Mutating a nanobody against a Tepidiphilus MarR-family regulator

The target is a DNA-binding transcriptional regulator of the MarR family from Tepidiphilus, and the sequence used may be just one domain of it. The site is mostly helical, with a loop at one edge, and mixes charged side chains with small and medium hydrophobic ones.

Target sequence: MNTTDHFGVLLHEVARSWRTELDRRLRHLGLSQSQWLVLIKLPEEGLTQTALARKVGIEGSTLVRLLDRLQANGWIERRDVPGDRRAKRVVPTAKAKTLQHEVAVIAQALREQLLAGIDPARVAIAAEVLSQLRQKLENLHD

Starting nanobody: QVQLVESGGGLVQVGGSLRLSCVVSGSISDSDSMGWYRQAPGKRREMVADILWLDYILYAGSVKGRFTISRDNAKKTSYLQMNNVKPEDTGVYYCRLFSGTAYWGQGTQVTVSS

The two are predicted to dock like this:
Amino acid sequence: MNTTDHFGVLLHEVARSWRTELDRRLRHLGLSQSQWLVLIKLPEEGLTQTALARKVGIEGSTLVRLLDRLQANGWIERRDVPGDRRAKRVVPTAKAKTLQHEVAVIAQALREQLLAGIDPARVAIAAEVLSQLRQKLENLHD
Amino acid sequence: QVQLVESGGGLVQVGGSLRLSCVVSGSISDSDSMGWYRQAPGKRREMVADILWLDYILYAGSVKGRFTISRDNAKKTSYLQMNNVKPEDTGVYYCRLFSGTAYWGQGTQVTVSS
Repeated sequence: MNTTDHFGVLLHEVARSWRTELDRRLRHLGLSQSQWLVLIKLPEEGLTQTALARKVGIEGSTLVRLLDRLQANGWIERRDVPGDRRAKRVVPTAKAKTLQHEVAVIAQALREQLLAGIDPARVAIAAEVLSQLRQKLENLHD
Repeated sequence: QVQLVESGGGLVQVGGSLRLSCVVSGSISDSDSMGWYRQAPGKRREMVADILWLDYILYAGSVKGRFTISRDNAKKTSYLQMNNVKPEDTGVYYCRLFSGTAYWGQGTQVTVSS
């Protein structure tokens, strides 16, 4: 078995393990992985629940349950959208903005630790390959 | 509702400089990726530069050291500074935003004259 036979499986395993370790380092925040993933994708001016569900890649009903808990704990607010009484806009609180920064710091530290001792030129080549694969996947639906 | 509008393209002499801008109409967050791609006549669209989540920056080998990408999230704008341009840099430059899915601008033409 050579490296190309296992590339997709390895990519999935590495991505999953990386996210699991990041979640472990964020455990002190008292948030599930699903919760902090929603928060980091939320822009400062907010998004409708429909747009946020699409951005996170989960079903709307699943997002609603996550938002209920996030709102109860002071991470987000829901506001009415002018002209659409069925839509709610999700806006991050100051507490959530601080968390977004803390997640970024911890994620950067983890990246530096994992890449330490790996030749930067080889990392750059890997990143170029991943970028090409990303583009090929996007083109499959064009 | 996300729209991307590129500007700053045009004619530039070999060795010259040009700065491209892309303004996003819509909400963006620090976790979104913003980048620049280009397409020369008869060729596939290729990545030029990307700013990923956490400000990790990737350049195509052909532009590394000559081009600089940056973004200003408060202005919802991405910039591509093109220095020491070469004839092979000629093409249509597209702004890209990844926010759950990819969004593309309509493109701006850059022509490098010898």

Numbering runs sequentially along each chain rather than following an antibody scheme. All structures and all statements about binding here come from computed predictions, with nothing measured. Mutations are always in the binder, and each variant was made from, and compared with, the running best, initially the starting nanobody.

Variant 1. S27V/L54M/F98V changed a residue in each CDR. S27 packed on target P43 and E45 and hydrogen-bonded to E45, L54 lay against target A104, A107 and Q108, and F98 grazed target E138. Predicted affinity was far lower, and no reliable binding pose emerged. Losing the serine hydroxyl or reshaping the leucine could have been responsible, but the triple change cannot separate them.

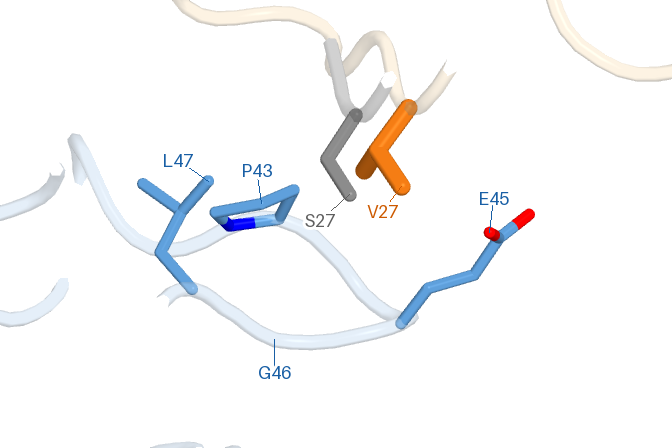
S27V beside target P43, E45, G46 and L47, with the old side chain gray, the new one orange and target residues blue. Throughout, dashed lines are the polar contacts of just the one model drawn; some don't hold up in repeat predictions, and the text doesn't count them.

Variant 2. D32W/L54N/Y59M replaced the CDR1 aspartate that formed a salt bridge with target K55, the leucine on target A104, A107 and Q108, and a tyrosine that brushed target E128. Predicted affinity fell sharply. The complex could not be modelled with confidence. Removing a charge pair and putting a polar amide against alanines are both plausible causes.

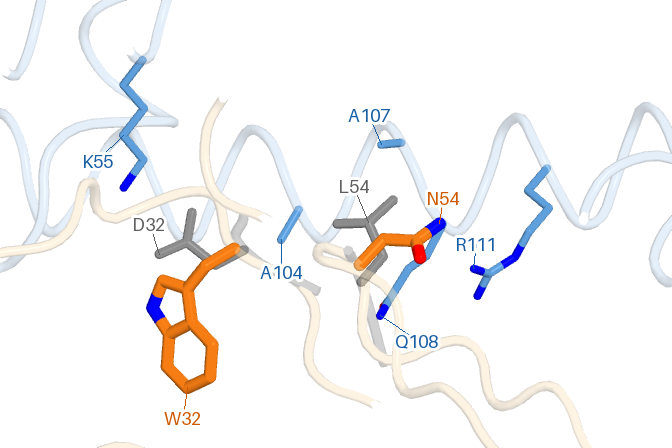
L54N and D32W, overlaid on the earlier pose, with target K55, A104, A107, Q108 and R111.

Variant 3. S27L changed only the serine that sat on target P43 and E45 and hydrogen-bonded to the latter. Predicted affinity was lower. The leucine kept the packing and also reached target L47, but could not make the hydrogen bond. Extra hydrophobic contact at this loop apparently did not compensate for losing a small polar side chain.

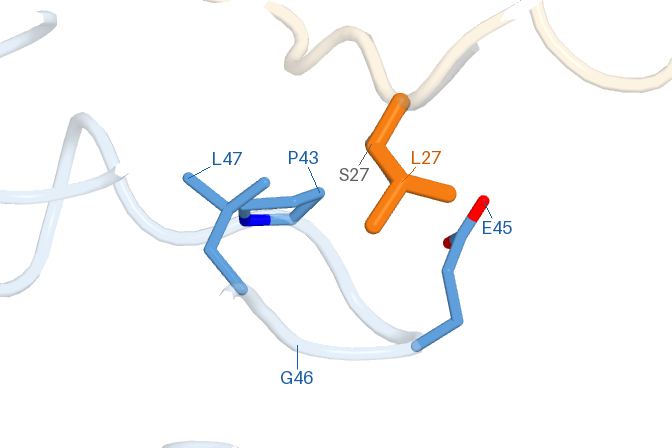
S27L with target P43, E45, G46 and L47.

Variant 4. G100F put a ring on a CDR3 glycine that had only fleeting contact with target R54 and K55. This lowered predicted affinity. The phenylalanine packed on target V56 and G57, while binder S29 and S99 both lost their hydrogen bonds to K55, with S99 packing against it instead. The bulk probably disturbed the polar arrangement around that lysine.

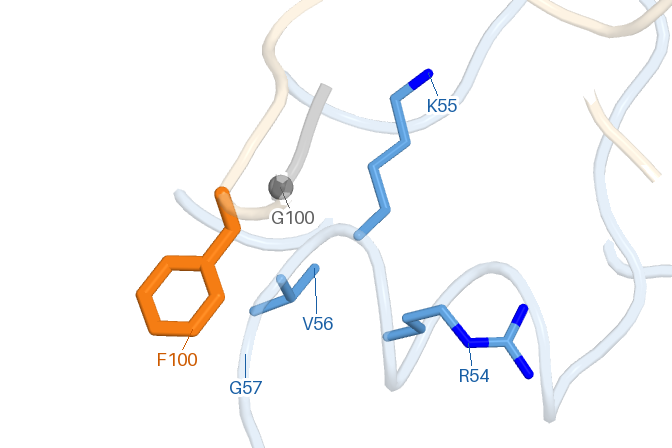
G100F near target R54, K55, V56 and G57.

Variant 5. In I28V/S31N/S99D, the original I28 skimmed target P43 and E45, S31 hydrogen-bonded to the backbone of target I40, and S99 hydrogen-bonded to target K55. The combination had lower predicted affinity. V28 remained marginal, N31 kept the backbone bond, and D99 packed on K55 and formed a salt bridge with it. Elsewhere, binder S27 lost its packing on target P43, S29 its bond to K55, and Y37 its packing on target Q135. Those losses may have outweighed the new charge pair.

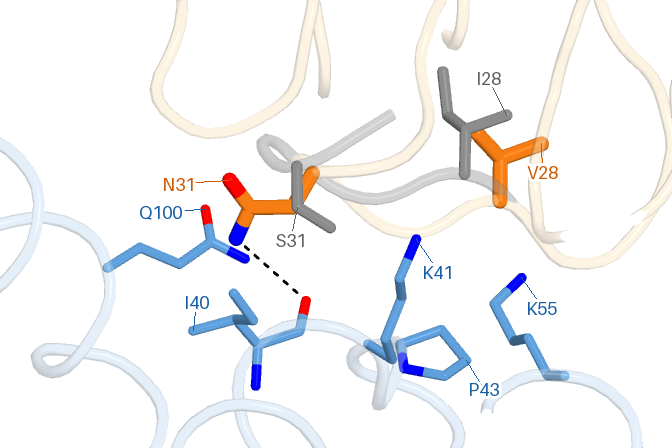
S31N and I28V with target I40, K41, P43, K55 and Q100.

Variant 6. D32S was a single mutation of the aspartate paired with target K55. Predicted affinity came out far lower, with no dependable pose. Serine is still polar, but it is shorter and uncharged, which suggests that the salt bridge helped anchor CDR1.

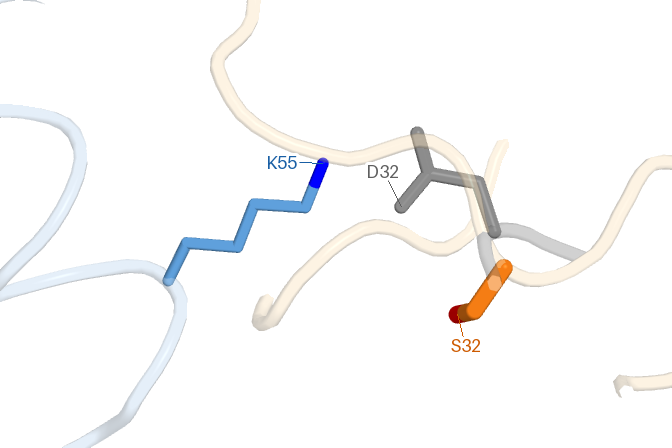
D32S, overlaid on the earlier pose, with target K55.

Variant 7. S29F/W53I/L54D altered CDR1 and CDR2. S29 touched target P43 and hydrogen-bonded to K55, W53 covered target I40 and V103, and L54 rested on target A104, A107 and Q108. There was a large drop in predicted affinity, and the binder's placement became uncertain. Shrinking the tryptophan and placing a charge beside it probably spoiled the hydrophobic contact, though S29F also removed a hydroxyl.

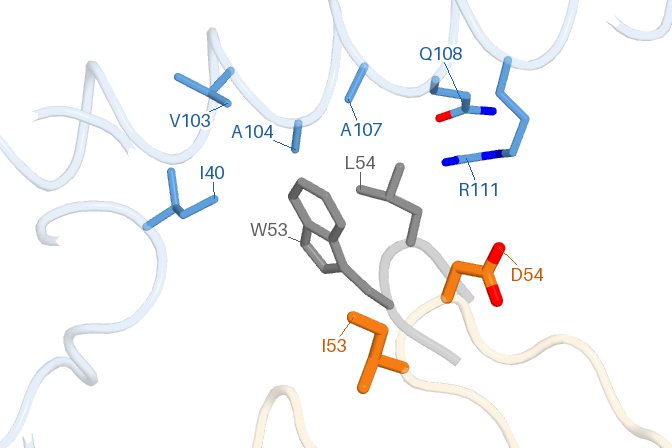
L54D and W53I with target I40, V103, A104, A107, Q108 and R111.

Variant 8. L54V shortened the leucine lying on target A104, A107 and Q108. Predicted affinity was much lower, and no trustworthy pose was found. Valine is hydrophobic too, so that property alone was insufficient. Alanines protrude very little from a helix, and leucine's reach and shape were probably needed to pack against them.

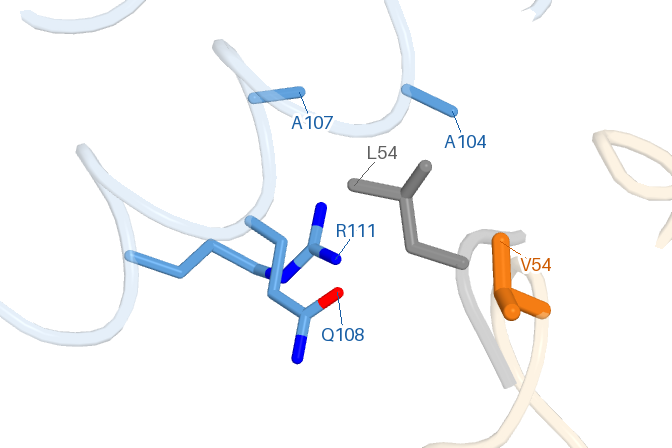
L54V facing target A104, A107, Q108 and R111.

Variant 9. L58F/R96K/G100A involved L58, in light contact with target A127 and S131, and G100, in light contact with target R54 and K55. R96 formed a salt bridge with target E138 while sitting near the like-charged target R134. Predicted affinity dropped steeply, leaving no credible pose. Lysine keeps the charge but may not reproduce arginine's geometry, and added bulk at either other position could also have interfered.

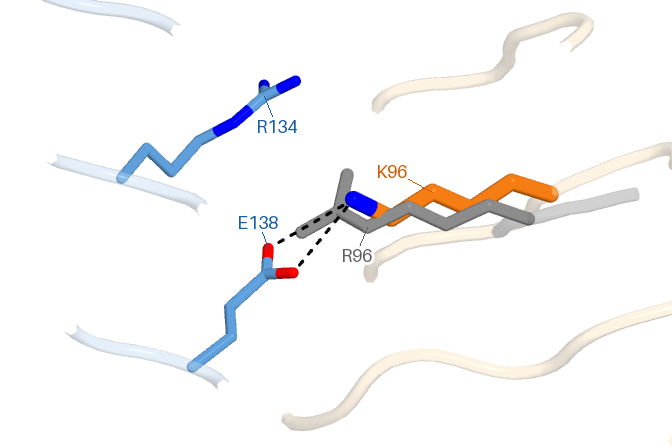
R96K with target R134 and E138.

Variant 10. I28D/D32E/D50R changed an isoleucine at the fringe of target P43 and E45, along with the aspartates that formed salt bridges with target K55 (D32) and target R134 (D50). The result was far lower predicted affinity and an unresolved binding mode. An arginine facing R134 would be expected to repel it, but the longer acid at 32 or the new acid near E45 could share the blame.

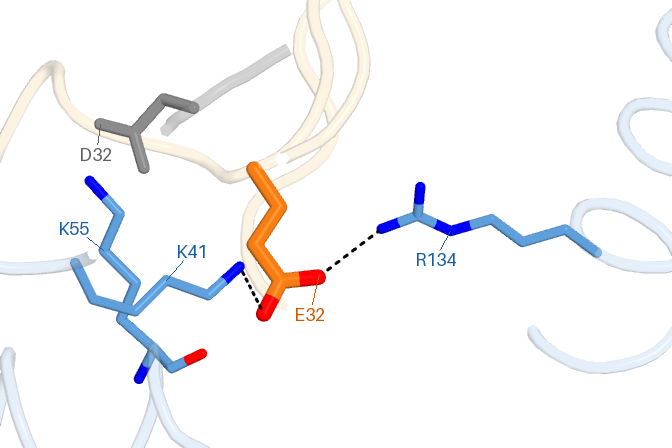
D32E with target K41, K55 and R134.

Variant 11. I28P/Y59L/F98M replaced residues that only brushed the target, at P43 and E45, at E128, and at E138, respectively. Predicted affinity was essentially unchanged, and the starting design remained the running best. P28 still grazed P43, M98 grazed E138, and L59 made no lasting contact. These peripheral side chains seemed to contribute little.

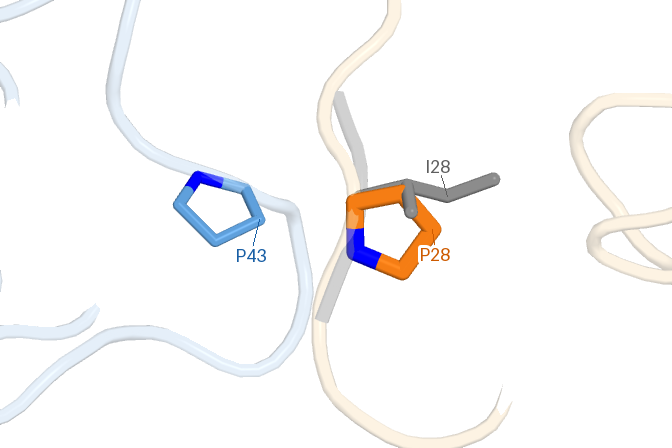
I28P beside target P43.

Variant 12. S27A/D50A/L58K removed the hydroxyl bonded to target E45, the acid paired with target R134, and the leucine skimming target A127 and S131. Predicted affinity was far lower, without a convincing pose. As in variant 10, the salt bridge to R134 was a likely casualty, although D50 was never mutated alone.

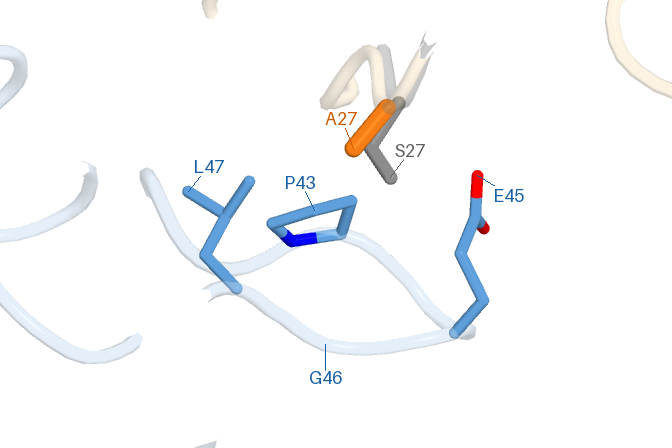
S27A, overlaid on the earlier pose, with target P43, E45, G46 and L47.

Variant 13. L58I/F98Y/S99D changed the leucine grazing target A127 and S131, the phenylalanine grazing target E138, and the serine hydrogen-bonded to target K55. Predicted affinity was higher, and this became the running best. I58 packed on A127, Y98 stayed marginal, and D99 formed a salt bridge with target R54 while packing on K55. Binder G61 gained a backbone hydrogen bond to target E128, and binder Y103 gained a hydrogen bond to R54. An acid suits that basic patch, but S99D also appeared in variant 5, so its value may depend on the accompanying mutations.

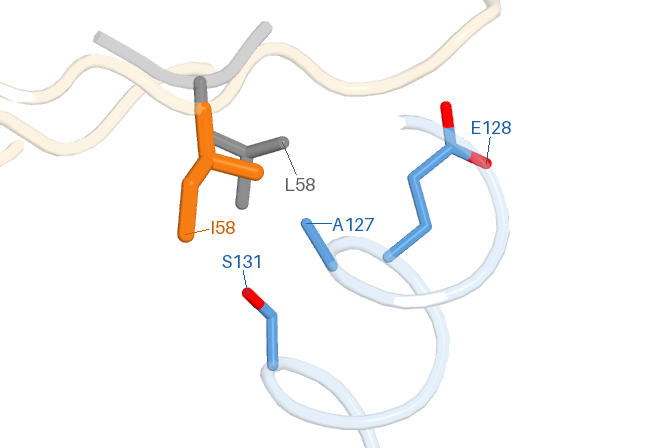
L58I with target A127, E128 and S131.

Variant 14. Y56W/Y98N/D99E acted on the tyrosine packed against target R111, the tyrosine near target E138, and the aspartate engaging target R54 and K55. Predicted affinity stayed about level, so the mutations were not kept. W56 still packed on R111, and N98 remained peripheral. E99 lay against K55 without the salt bridge to R54. Either that bridge mattered little or another change offset its loss.

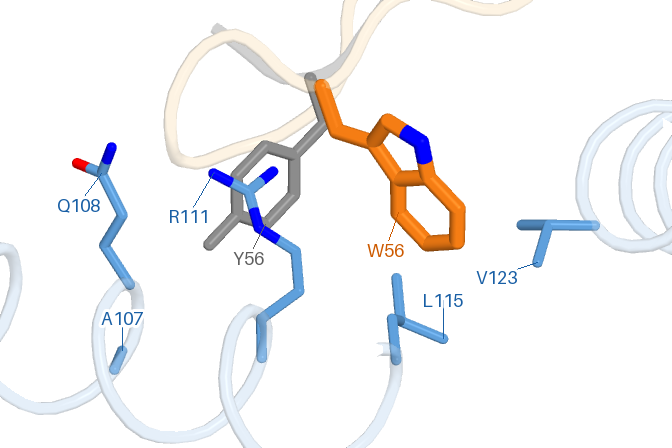
Y56W with target A107, Q108, R111, L115 and V123.

Variant 15. S31T added a methyl group to the serine that hydrogen-bonded to the backbone of target I40. Predicted affinity rose, making this the new running best. T31 packed on I40 in place of the hydrogen bond, and binder D99 gained a salt bridge with target K55, while binder S27 and S29 stopped packing on target P43. The methyl probably gave a snugger fit against the isoleucine and shifted the neighboring loops a little.

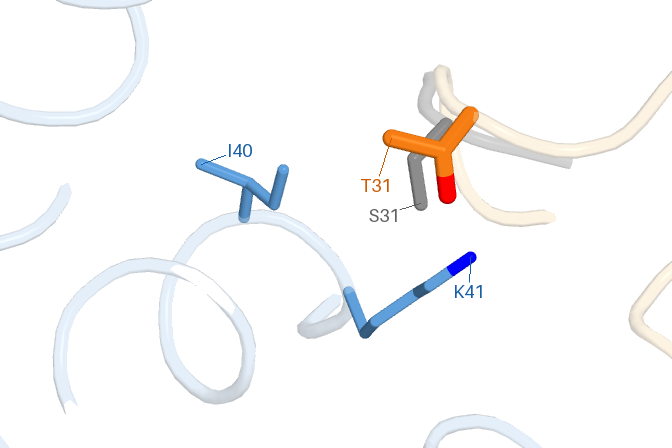
S31T next to target I40 and K41.

Variant 16. D32A/R96G/D99N neutralized residues that formed salt bridges: D32 with target K55, R96 with target E138, and D99 with target R54 and K55. Predicted affinity was much lower, and the model gave no firm placement. Given variant 6, losing D32 might have been enough, so this said little about the other positions.

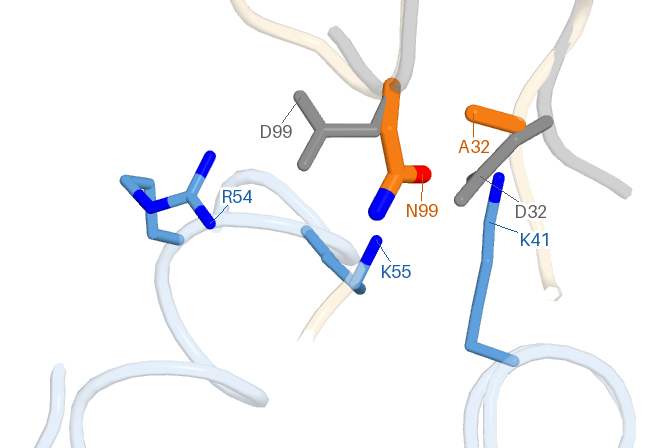
D99N and D32A, overlaid on the earlier pose, with target K41, R54 and K55.

Variant 17. S33T/L52Q/Y103L changed S33 and L52, both at the fringe of target R134, and Y103, which hydrogen-bonded to target R54. Predicted affinity was higher, and the variant took over as the running best. None of the new side chains touched the target consistently. Binder T31 added packing on target K41 and binder Y37 regained its hydrogen bond to R134, while binder S27 lost its bond to target E45. The effect may have been indirect, and the contacts did not reveal which mutation helped.

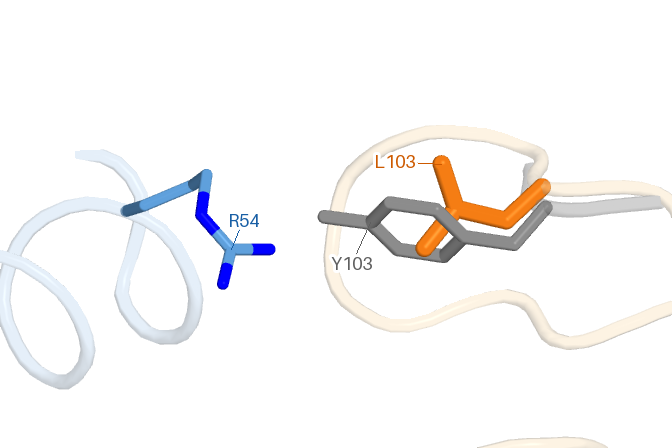
Y103L with target R54.

Variant 18. S29D/D50Y/Y98E replaced S29, by then hydrogen-bonded to the backbone of target K41 and packed on K55, along with D50, paired with target R134, and Y98, near target E138. Predicted affinity fell a long way, and no reliable pose remained. Losing the D50 salt bridge was again a plausible cause, as were an acid near a backbone carbonyl and another near E138.

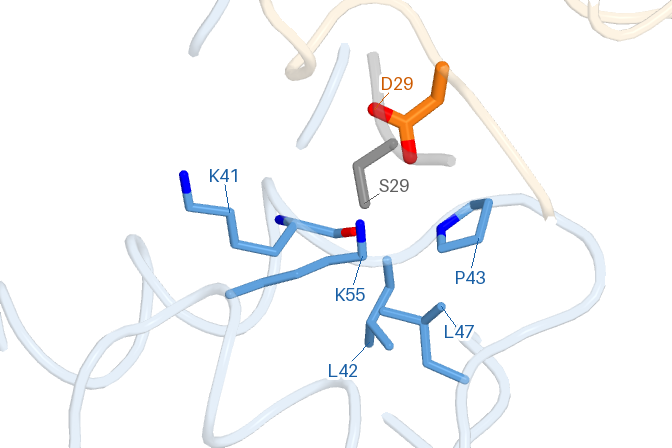
S29D, overlaid on the earlier pose, with target K41, L42, P43, L47 and K55.

The best design overall was variant 17, which carried S31T/S33T/L52Q/L58I/F98Y/S99D/Y103L. Its predicted affinity was far higher than that of the start, although the modelled interface was only moderately confident.

Final nanobody: QVQLVESGGGLVQVGGSLRLSCVVSGSISDTDTMGWYRQAPGKRREMVADIQWLDYIIYAGSVKGRFTISRDNAKKTSYLQMNNVKPEDTGVYYCRLYDGTALWGQGTQVTVSS

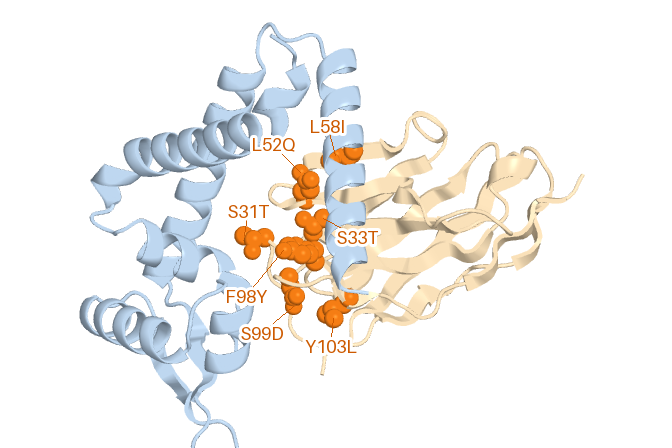
The final complex, with the target pale blue, the binder pale orange and side chains that differ from the start as orange spheres.

For this target, the predictions favor a hydrophobic CDR2 contact flanked by charge pairs. Binder W53 covers target I40, V103 and A107, L54 fits against target A104, A107 and Q108, and an aromatic residue at 56 lies on target R111. The clearest single-mutation evidence supports leucine at 54, aspartate at 32 opposite target K55, and threonine at 31 against target I40.

With less certainty, since these changed only in combinations, the predictions favor binder D50 opposite target R134, R96 opposite target E138, an acid at 99 near target R54 and K55, and isoleucine at 58 on target A127. Framework Y37, R45 and G61 add hydrogen bonds to target R134, Q135 and E128, respectively. Binder positions 28, 59 and 98 look more tolerant.

The predictions argue against shortening L54, removing the charge from D32 or D50, and adding bulky hydrophobic side chains at 27 or 100, where new packing came at the cost of hydrogen bonds.